# Minibinder variants against a putative restriction endonuclease domain-containing protein

The target is a putative restriction endonuclease domain-containing protein from Cyanobacteriota.

Target sequence: MTALTLNINSIIKLTKEQFYQLCEENPDLKLERNAQGELIIMPPTGGETGRSNSSINAQIWFWNEQRQLGEVFDSSTGFTLPSGSDRSPDVSWVEKSRWDALTKEQKERFIPLCPDFVIEILSPNDSLKKTQQKMQEYIENGCSLGWLLNRKKQEVEIYRPGKDVEVLNSPQNLYGEDILPGLIVNLQKIWA

Starting binder: SEEEWLARFFDRFYQAFLKEEIKDMSREEKREVLDRYRDVLDRNFPDEQLLKELLRRIYREVLG

Here is the predicted structure of the unmutated complex.
């Protein structure tokens, strides 16, 4: 089943609190909301996408434990972007000073900021075009670096503010650049 | 199955939000909201039998 986008505004306009409740009641689904308030329903992740998520998240988590420059989040974490969207990137990272500025209550709910770094791993049933639009949205909302991993095409798209998207073919490694200094993520298991 | 999770999701959506939203509306107003809910579901899932069964149950529960 592919990801579904539903315009439910003709029925009910969900508040942020109601959307959060909907996510809590459906823990087996990944739910997002775009800036127009449309509900995005994504089915459970398949095994290859899940394995890729685990590999990438672990490498970034290990780097962050060594560097202590921020906080790393997995695909179950919700972010409310400045544009009003509610997004759950596959992997995300928030710089330490921005994380530390949040209140205790904000840290327990959807995080009210755009991450500094995001990764989206395209699953077989995802729309490439819609995922590319989501990557642009992250950049427009303050993300400094984004990776879109396309296992089907064996490509990585790199998103940076004010720059054209860079496309890499089957890169062995990806680098965190200035924003994640010293981060190297090995992609061998992703391309297998 | 995919049909089963869709039916569960939309049943939970109705129970959590829509039922409360319409509880104090007139019968005519309740029908109008349910008709919009049906139209969204039919437009996006025209051949899902479990959703049609869900809608029938909701209409019966709300409108008698």
């Amino acid at each position: 089943m592919t990801a579904l986008t539903l315009n439910i505004n003709s029925i009910i306009k969900l508040t942020k609190e109601q959307f959060y409740q909907l996510c809590e009641e459906n823990p087996d689904l990944k739910l997002e909301r775009n800036a127009q308030g449309e509900l995005i329903i994504m089915p459970p992740t398949g095994g290859e996408t899940g394995r890729s998520n685990s590999s990438i998240n672990a490498q970034i988590w290990f780097w962050n434990e060594q560097r202590q420059l921020g906080e790393v989040f997995d695909s179950s974490t919700g972010f409310t972007l400045p544009s009003g969207s509610d997004r759950s990137p596959d992997v995300s990272w928030v710089e330490k000073s921005r994380w530390d500025a949040l209140t205790k209550e904000q840290k327990e709910r959807f995080i009210p900021l755009c991450p500094d770094f995001v990764i989206e791993i395209l699953s077989p049933n995802d729309s490439l075009k819609k995922t590319q639009q989501k990557m642009q949205e992250y950049i427009e909302n303050g993300c400094s670096l984004g990776w879109l991993l396309n296992r089907k095409k064996q490509e990585v798209e790199i998103y940076r503010p004010g720059k054209d998207v860079e496309v890499l073919n089957s890169p062995q490694n990806l680098y965190g650049e200035d924003i994640l200094p010293g981060l190297i993520v090995n992609l061998q298991k992703i391309w297998a | 199955s995919e049909e089963e999770w869709l039916a569960r999701f939309f049943d939970r959506f109705y129970q959590a939000f829509l039922k409360e939203e319409i509880k104090d509306m007139s019968r005519e107003e309740k029908r109008e909201v349910l008709d919009r809910y049906r139209d969204v579901l039919d437009r996006n899932f025209p051949d899902e039998q479990l959703l049609k069964e869900l809608l029938r149950r909701i209409y019966r529960e709300v409108l008698g």

All structures and binding effects here are computed, not measured.

## The nonpolar face of the binder's helices

Round 1 swaps L to M at position 18 in helix 1 and N to M at position 44 in helix 2. The variant underperforms in silico, so the starting design remains the current lead. Binder L18 originally rests on target I11, and binder N44 on target L6. The model cannot place the variant reliably, and neither swap can be blamed alone.

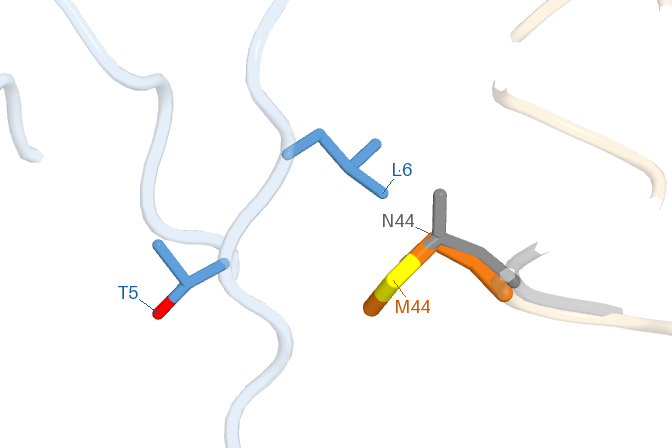
N to M at position 44 beside target T5 and L6, with the old side chain gray, the new one orange and target residues blue. The close-ups each come from a single predicted structure, whose polar contacts are dashed; the text follows the consensus of the predictions, so the two can differ.

Round 2 pairs R to K at position 8 with F to H at position 9, both in helix 1. The calculation disfavors the pair. In the lead, R8 forms a salt bridge with target D28, while F9 nestles among target L22, N26, L29, L31, L39 and I41. Lysine keeps the charge, so polar histidine in that greasy patch seems the likelier cost, though the variant has no dependable bound structure.

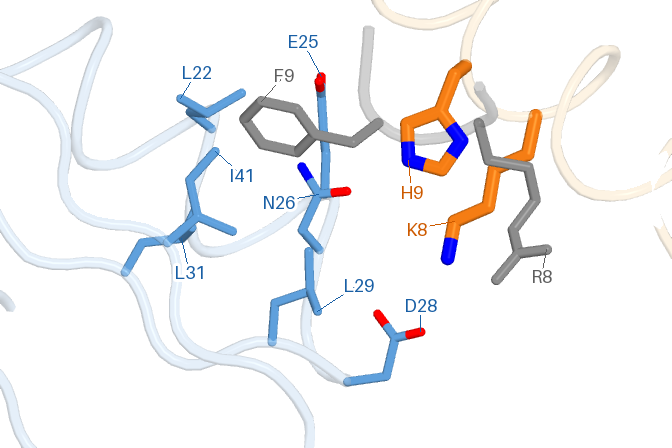
R to K at position 8 and F to H at position 9, overlaid on the earlier pose near target L22, D28, L29 and I41.

Round 3 tries F to S at position 9 and Y to W at position 37, which together are expected to reduce affinity. Small, polar serine probably cannot cover the patch that F9 occupies, and tryptophan adds bulk where helix 2 meets target I11. The binding mode becomes uncertain, and both swaps are dropped.

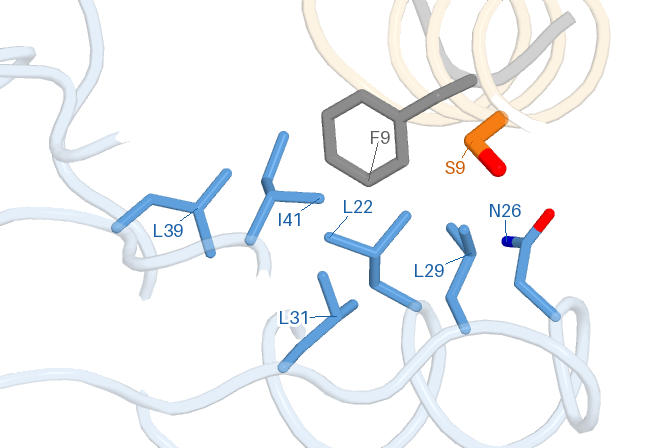
F to S at position 9 among target L22, N26, L29, L31, L39 and I41.

Round 4 swaps W to M at position 5, early in helix 1. It outperforms the start by a wide margin in silico and becomes the current lead. Tryptophan touches target M1, L29 and I41, whereas methionine here touches only L29. The contacts alone do not explain the gain; a slimmer, flexible chain may let the helix settle more comfortably.

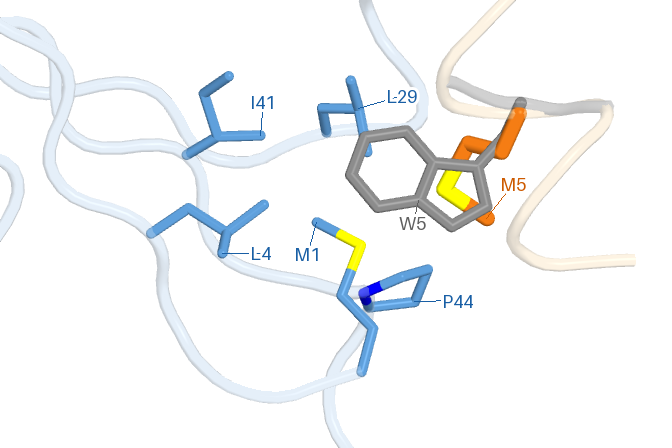
W to M at position 5 near target M1, L29 and I41.

Round 5 changes M to E at position 5. This is predicted to be damaging, and M5 stays. Glutamate still reaches target L29 but brings its negative charge close to target D28. Binder R8 loses its salt bridge to D28, and binder F13 and L18 lose contact with target I8 and I12, respectively. Charge repulsion is a plausible cause.

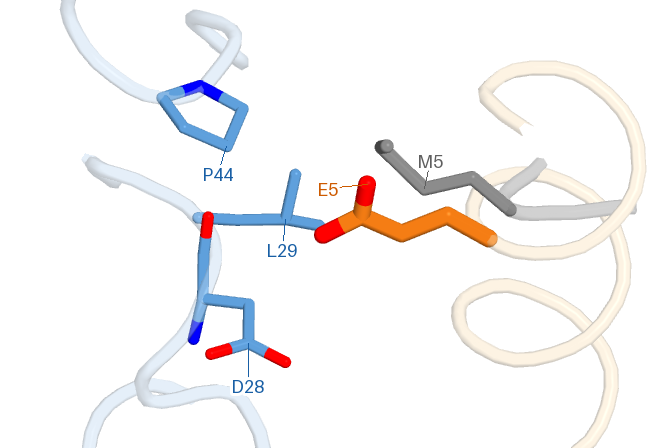
M to E at position 5 beside target D28, L29 and P44.

Round 6 swaps L to W at position 18. By the model, the variant is far less likely to bind, so leucine is kept. It lies against target I11 and I12 in the lead, while the tryptophan version finds no convincing placement. The large ring may not fit against these branched side chains.

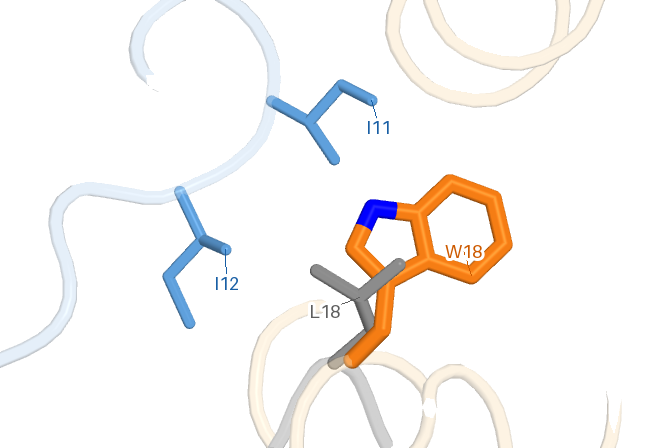
L to W at position 18 beside target I11 and I12.

## Helix 1 and its polar edge

Round 7 combines F to M at position 9 with F to I at position 17. The pair is expected to enhance affinity, and both swaps join M5 in the current lead. Binder M9 keeps target N26, L29 and I41 but gives up L22, L31 and L39. Binder I17 keeps target L14, Q18 and L22 but gives up Q21.

Neighboring binder residues adjust: R12 leans on target E25, F13 trades target L14 for I11, E21 leaves target I12 to hydrogen-bond with Q18, and R8 loses its salt bridge. Smaller nonpolar chains may seat the helix better, but their individual contributions are unknown.

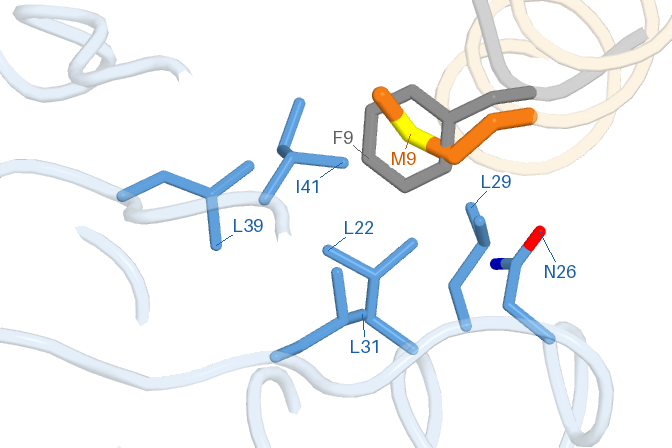
F to M at position 9 among target L22, N26, L29, L31, L39 and I41.

Round 8 swaps R to K at position 12. It is predicted to be tolerated, with no clear gain, and the lead keeps arginine. Both side chains lie against target E25, but lysine replaces a hydrogen bond to its backbone with a salt bridge to its side chain. Binder F13 also loses target I8. These changes appear to roughly cancel.

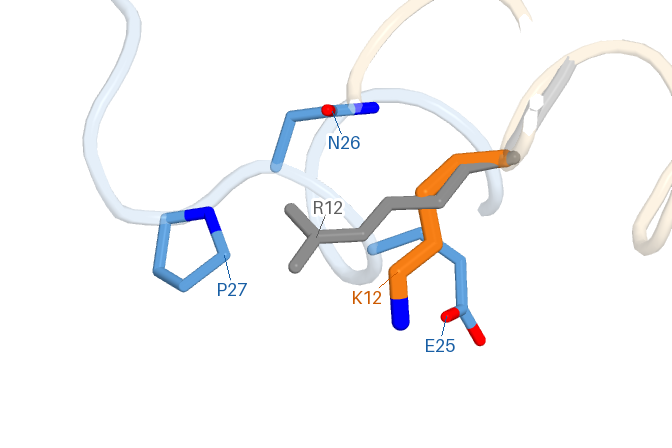
R to K at position 12 near target E25, N26 and P27.

Round 9 reverses a charge, E to K at position 21, and underperforms the lead in silico. Lysine rests on target I12 instead of hydrogen-bonding to target Q18. Binder F13 loses target I11, binder L18 loses target I12, and binder R36 loses a hydrogen bond to the I11 backbone. This wider loosening may explain the result, and E21 is retained.

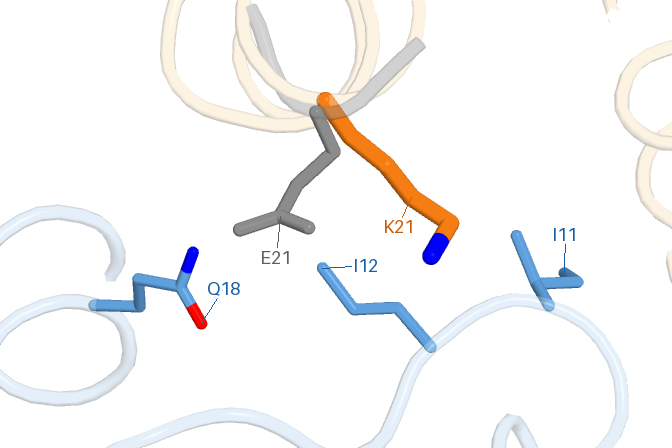
E to K at position 21 near target I11, I12 and Q18.

Round 10 introduces I to T at position 17 and L to Y at position 18. The calculation strongly disfavors the variant, and it is set aside. In the lead, these positions cover target I11, I12, L14, Q18 and L22. The variant docks differently, with T17 hydrogen-bonded to the backbone of target T5 and Y18 lacking a consistent partner. Added polarity or altered shape probably undermines the original fit.

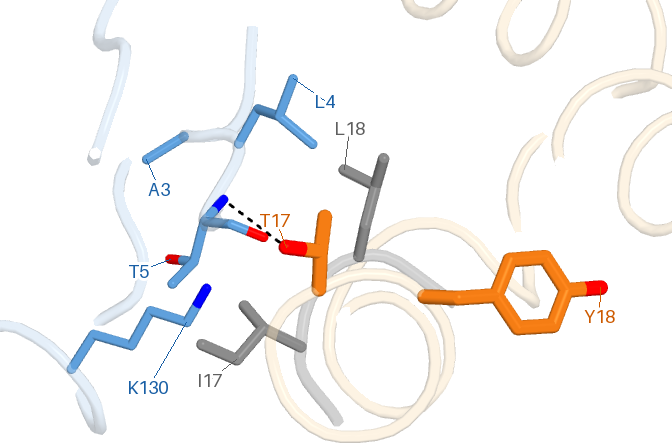
I to T at position 17 and L to Y at position 18, with the old binder overlaid on the new pose near target A3, L4, T5 and K130.

## Contacts with the target's N-terminal segment

Round 11 alters helix 2 with Y to M at position 37 and V to L at position 40. The combination is predicted to be advantageous and becomes the current lead. Both positions still touch target I11, and the longer L40 also reaches target N7. Elsewhere, binder L6 gains target L4 and binder E21 regains target I12. Better packing around I11 is a reasonable explanation, though neither swap is tested alone.

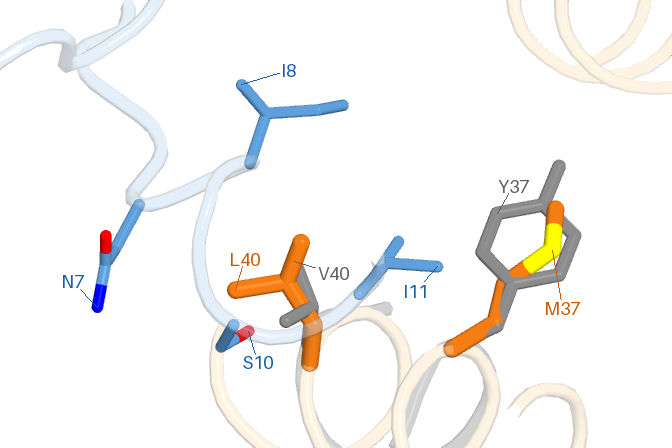
Y to M at position 37 and V to L at position 40 beside target N7, I8, S10 and I11.

Round 12 swaps L to W at position 6 in helix 1 and R to V at position 36 in helix 2. Affinity is expected to fall sharply, so neither is kept. Tryptophan adds target M1 and I41 to the existing contact with L4. Valine touches target S10 and I11 but cannot replace arginine's hydrogen bonds to their backbone. Binder F13, A16 and L40 also lose target L22, E25 and N7, respectively. The missing hydrogen bonds, crowding by tryptophan, or both could be responsible.

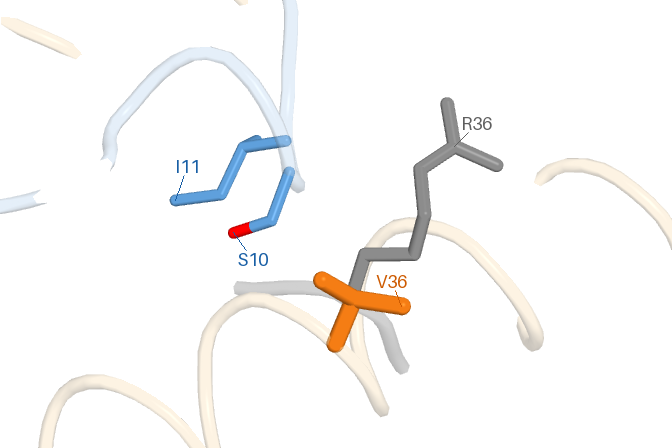
R to V at position 36 beside target S10 and I11.

Round 13 makes two helix 1 swaps, F to L at position 10 and L to K at position 18. The variant greatly underperforms in silico, leaving the lead unchanged. Beforehand, binder F10 meets target L6, and binder L18 meets target I11 and I12. No trustworthy complex emerges afterward. A charge against those isoleucines is probably costly, although position 10 may contribute.

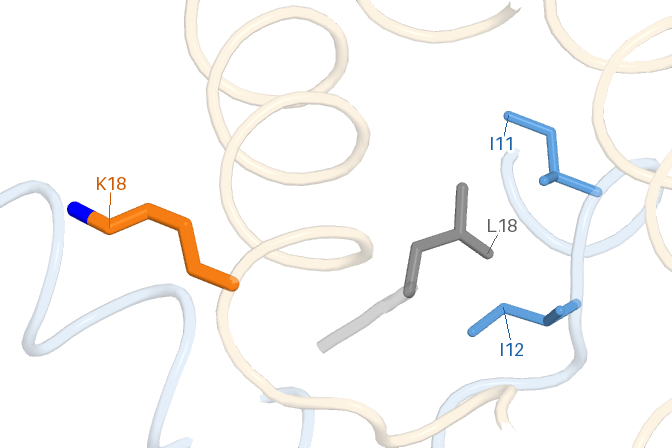
L to K at position 18, overlaid on the earlier pose beside target I11 and I12.

## The middle of helix 1

Round 14 pairs M to Q at position 9 with R to K at position 12. The model makes this variant much less likely to bind, and it is dropped. In this lead, M9 contacts target N26, L29 and I41, while R12 hydrogen-bonds to target E25 and N26 and forms a salt bridge with D28. The variant's placement is unresolved. Since lysine is tolerated in round 8, polar glutamine is the stronger suspect, though R12 now has more partners to lose.

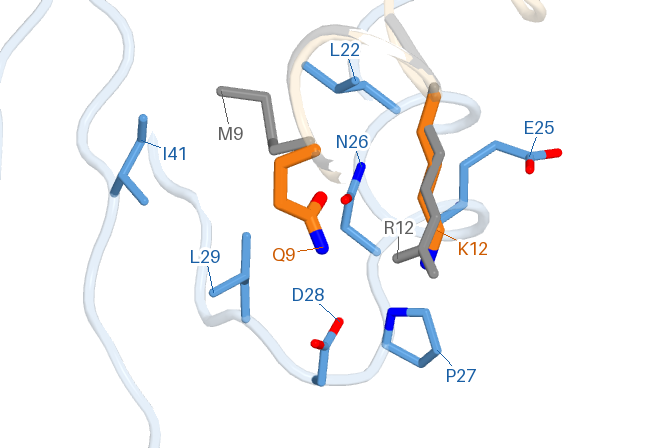
M to Q at position 9 and R to K at position 12, overlaid on the earlier pose near target E25, N26, D28, L29 and I41.

Round 15 swaps F to M at position 10. The calculation shows no clear preference, so F10 stays. Methionine only grazes target L6, where phenylalanine sits snugly, but binder M5, M9 and L40 pick up target P43, L39 and L6, respectively. Those gains may offset the loss.

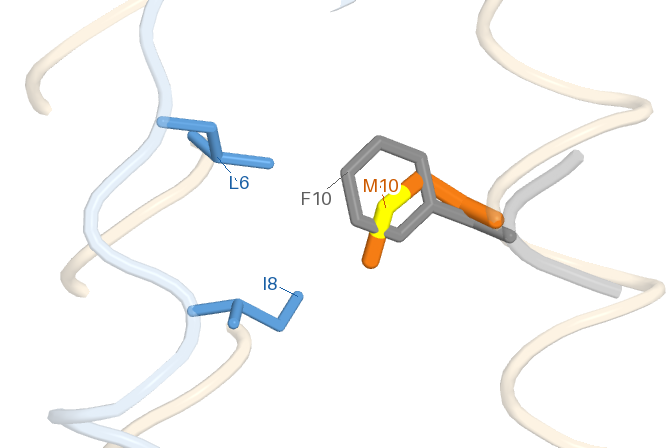
F to M at position 10 near target L6 and I8.

## The whole interface

The best design is the lead from round 11, which far outperforms the start in silico. It carries M5, M9, I17, M37 and L40.

Final binder: SEEEMLARMFDRFYQAILKEEIKDMSREEKREVLDRMRDLLDRNFPDEQLLKELLRRIYREVLG

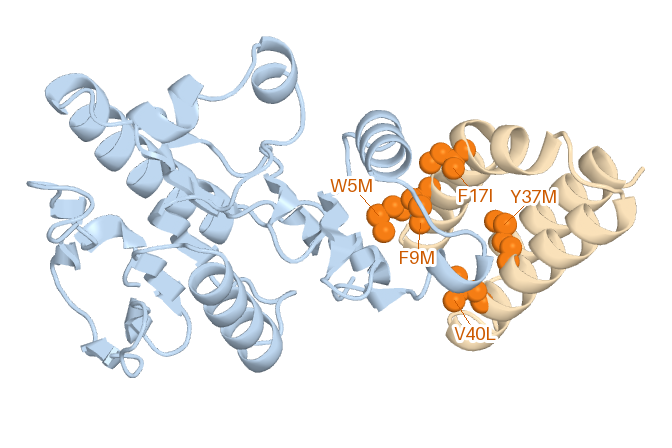
The final complex, with the target pale blue, the binder pale orange and side chains that differ from the start as orange spheres.

The predictions favor medium-sized nonpolar side chains on the binder: methionine at positions 5 and 9 against target L29, isoleucine at 17 against target L14 and L22, and L18, M37 and L40 around target I11. Support for M9, I17, M37 and L40 comes from paired swaps. Binder F13, never varied, sits among target I8, I11, I12 and L22, while position 10 accepts phenylalanine or methionine.

At the edges, the favored designs keep arginine or lysine at 12 near target E25, glutamate at 21 near target Q18, and arginine at 36 along the backbone of target S10 and I11. The predictions argue against tryptophan or glutamate at 5, lysine at 21 and, on paired evidence, polar residues at 9 or W6 together with V36. Position 18 is best left as leucine, since every variant that replaces it is disfavored by the calculation.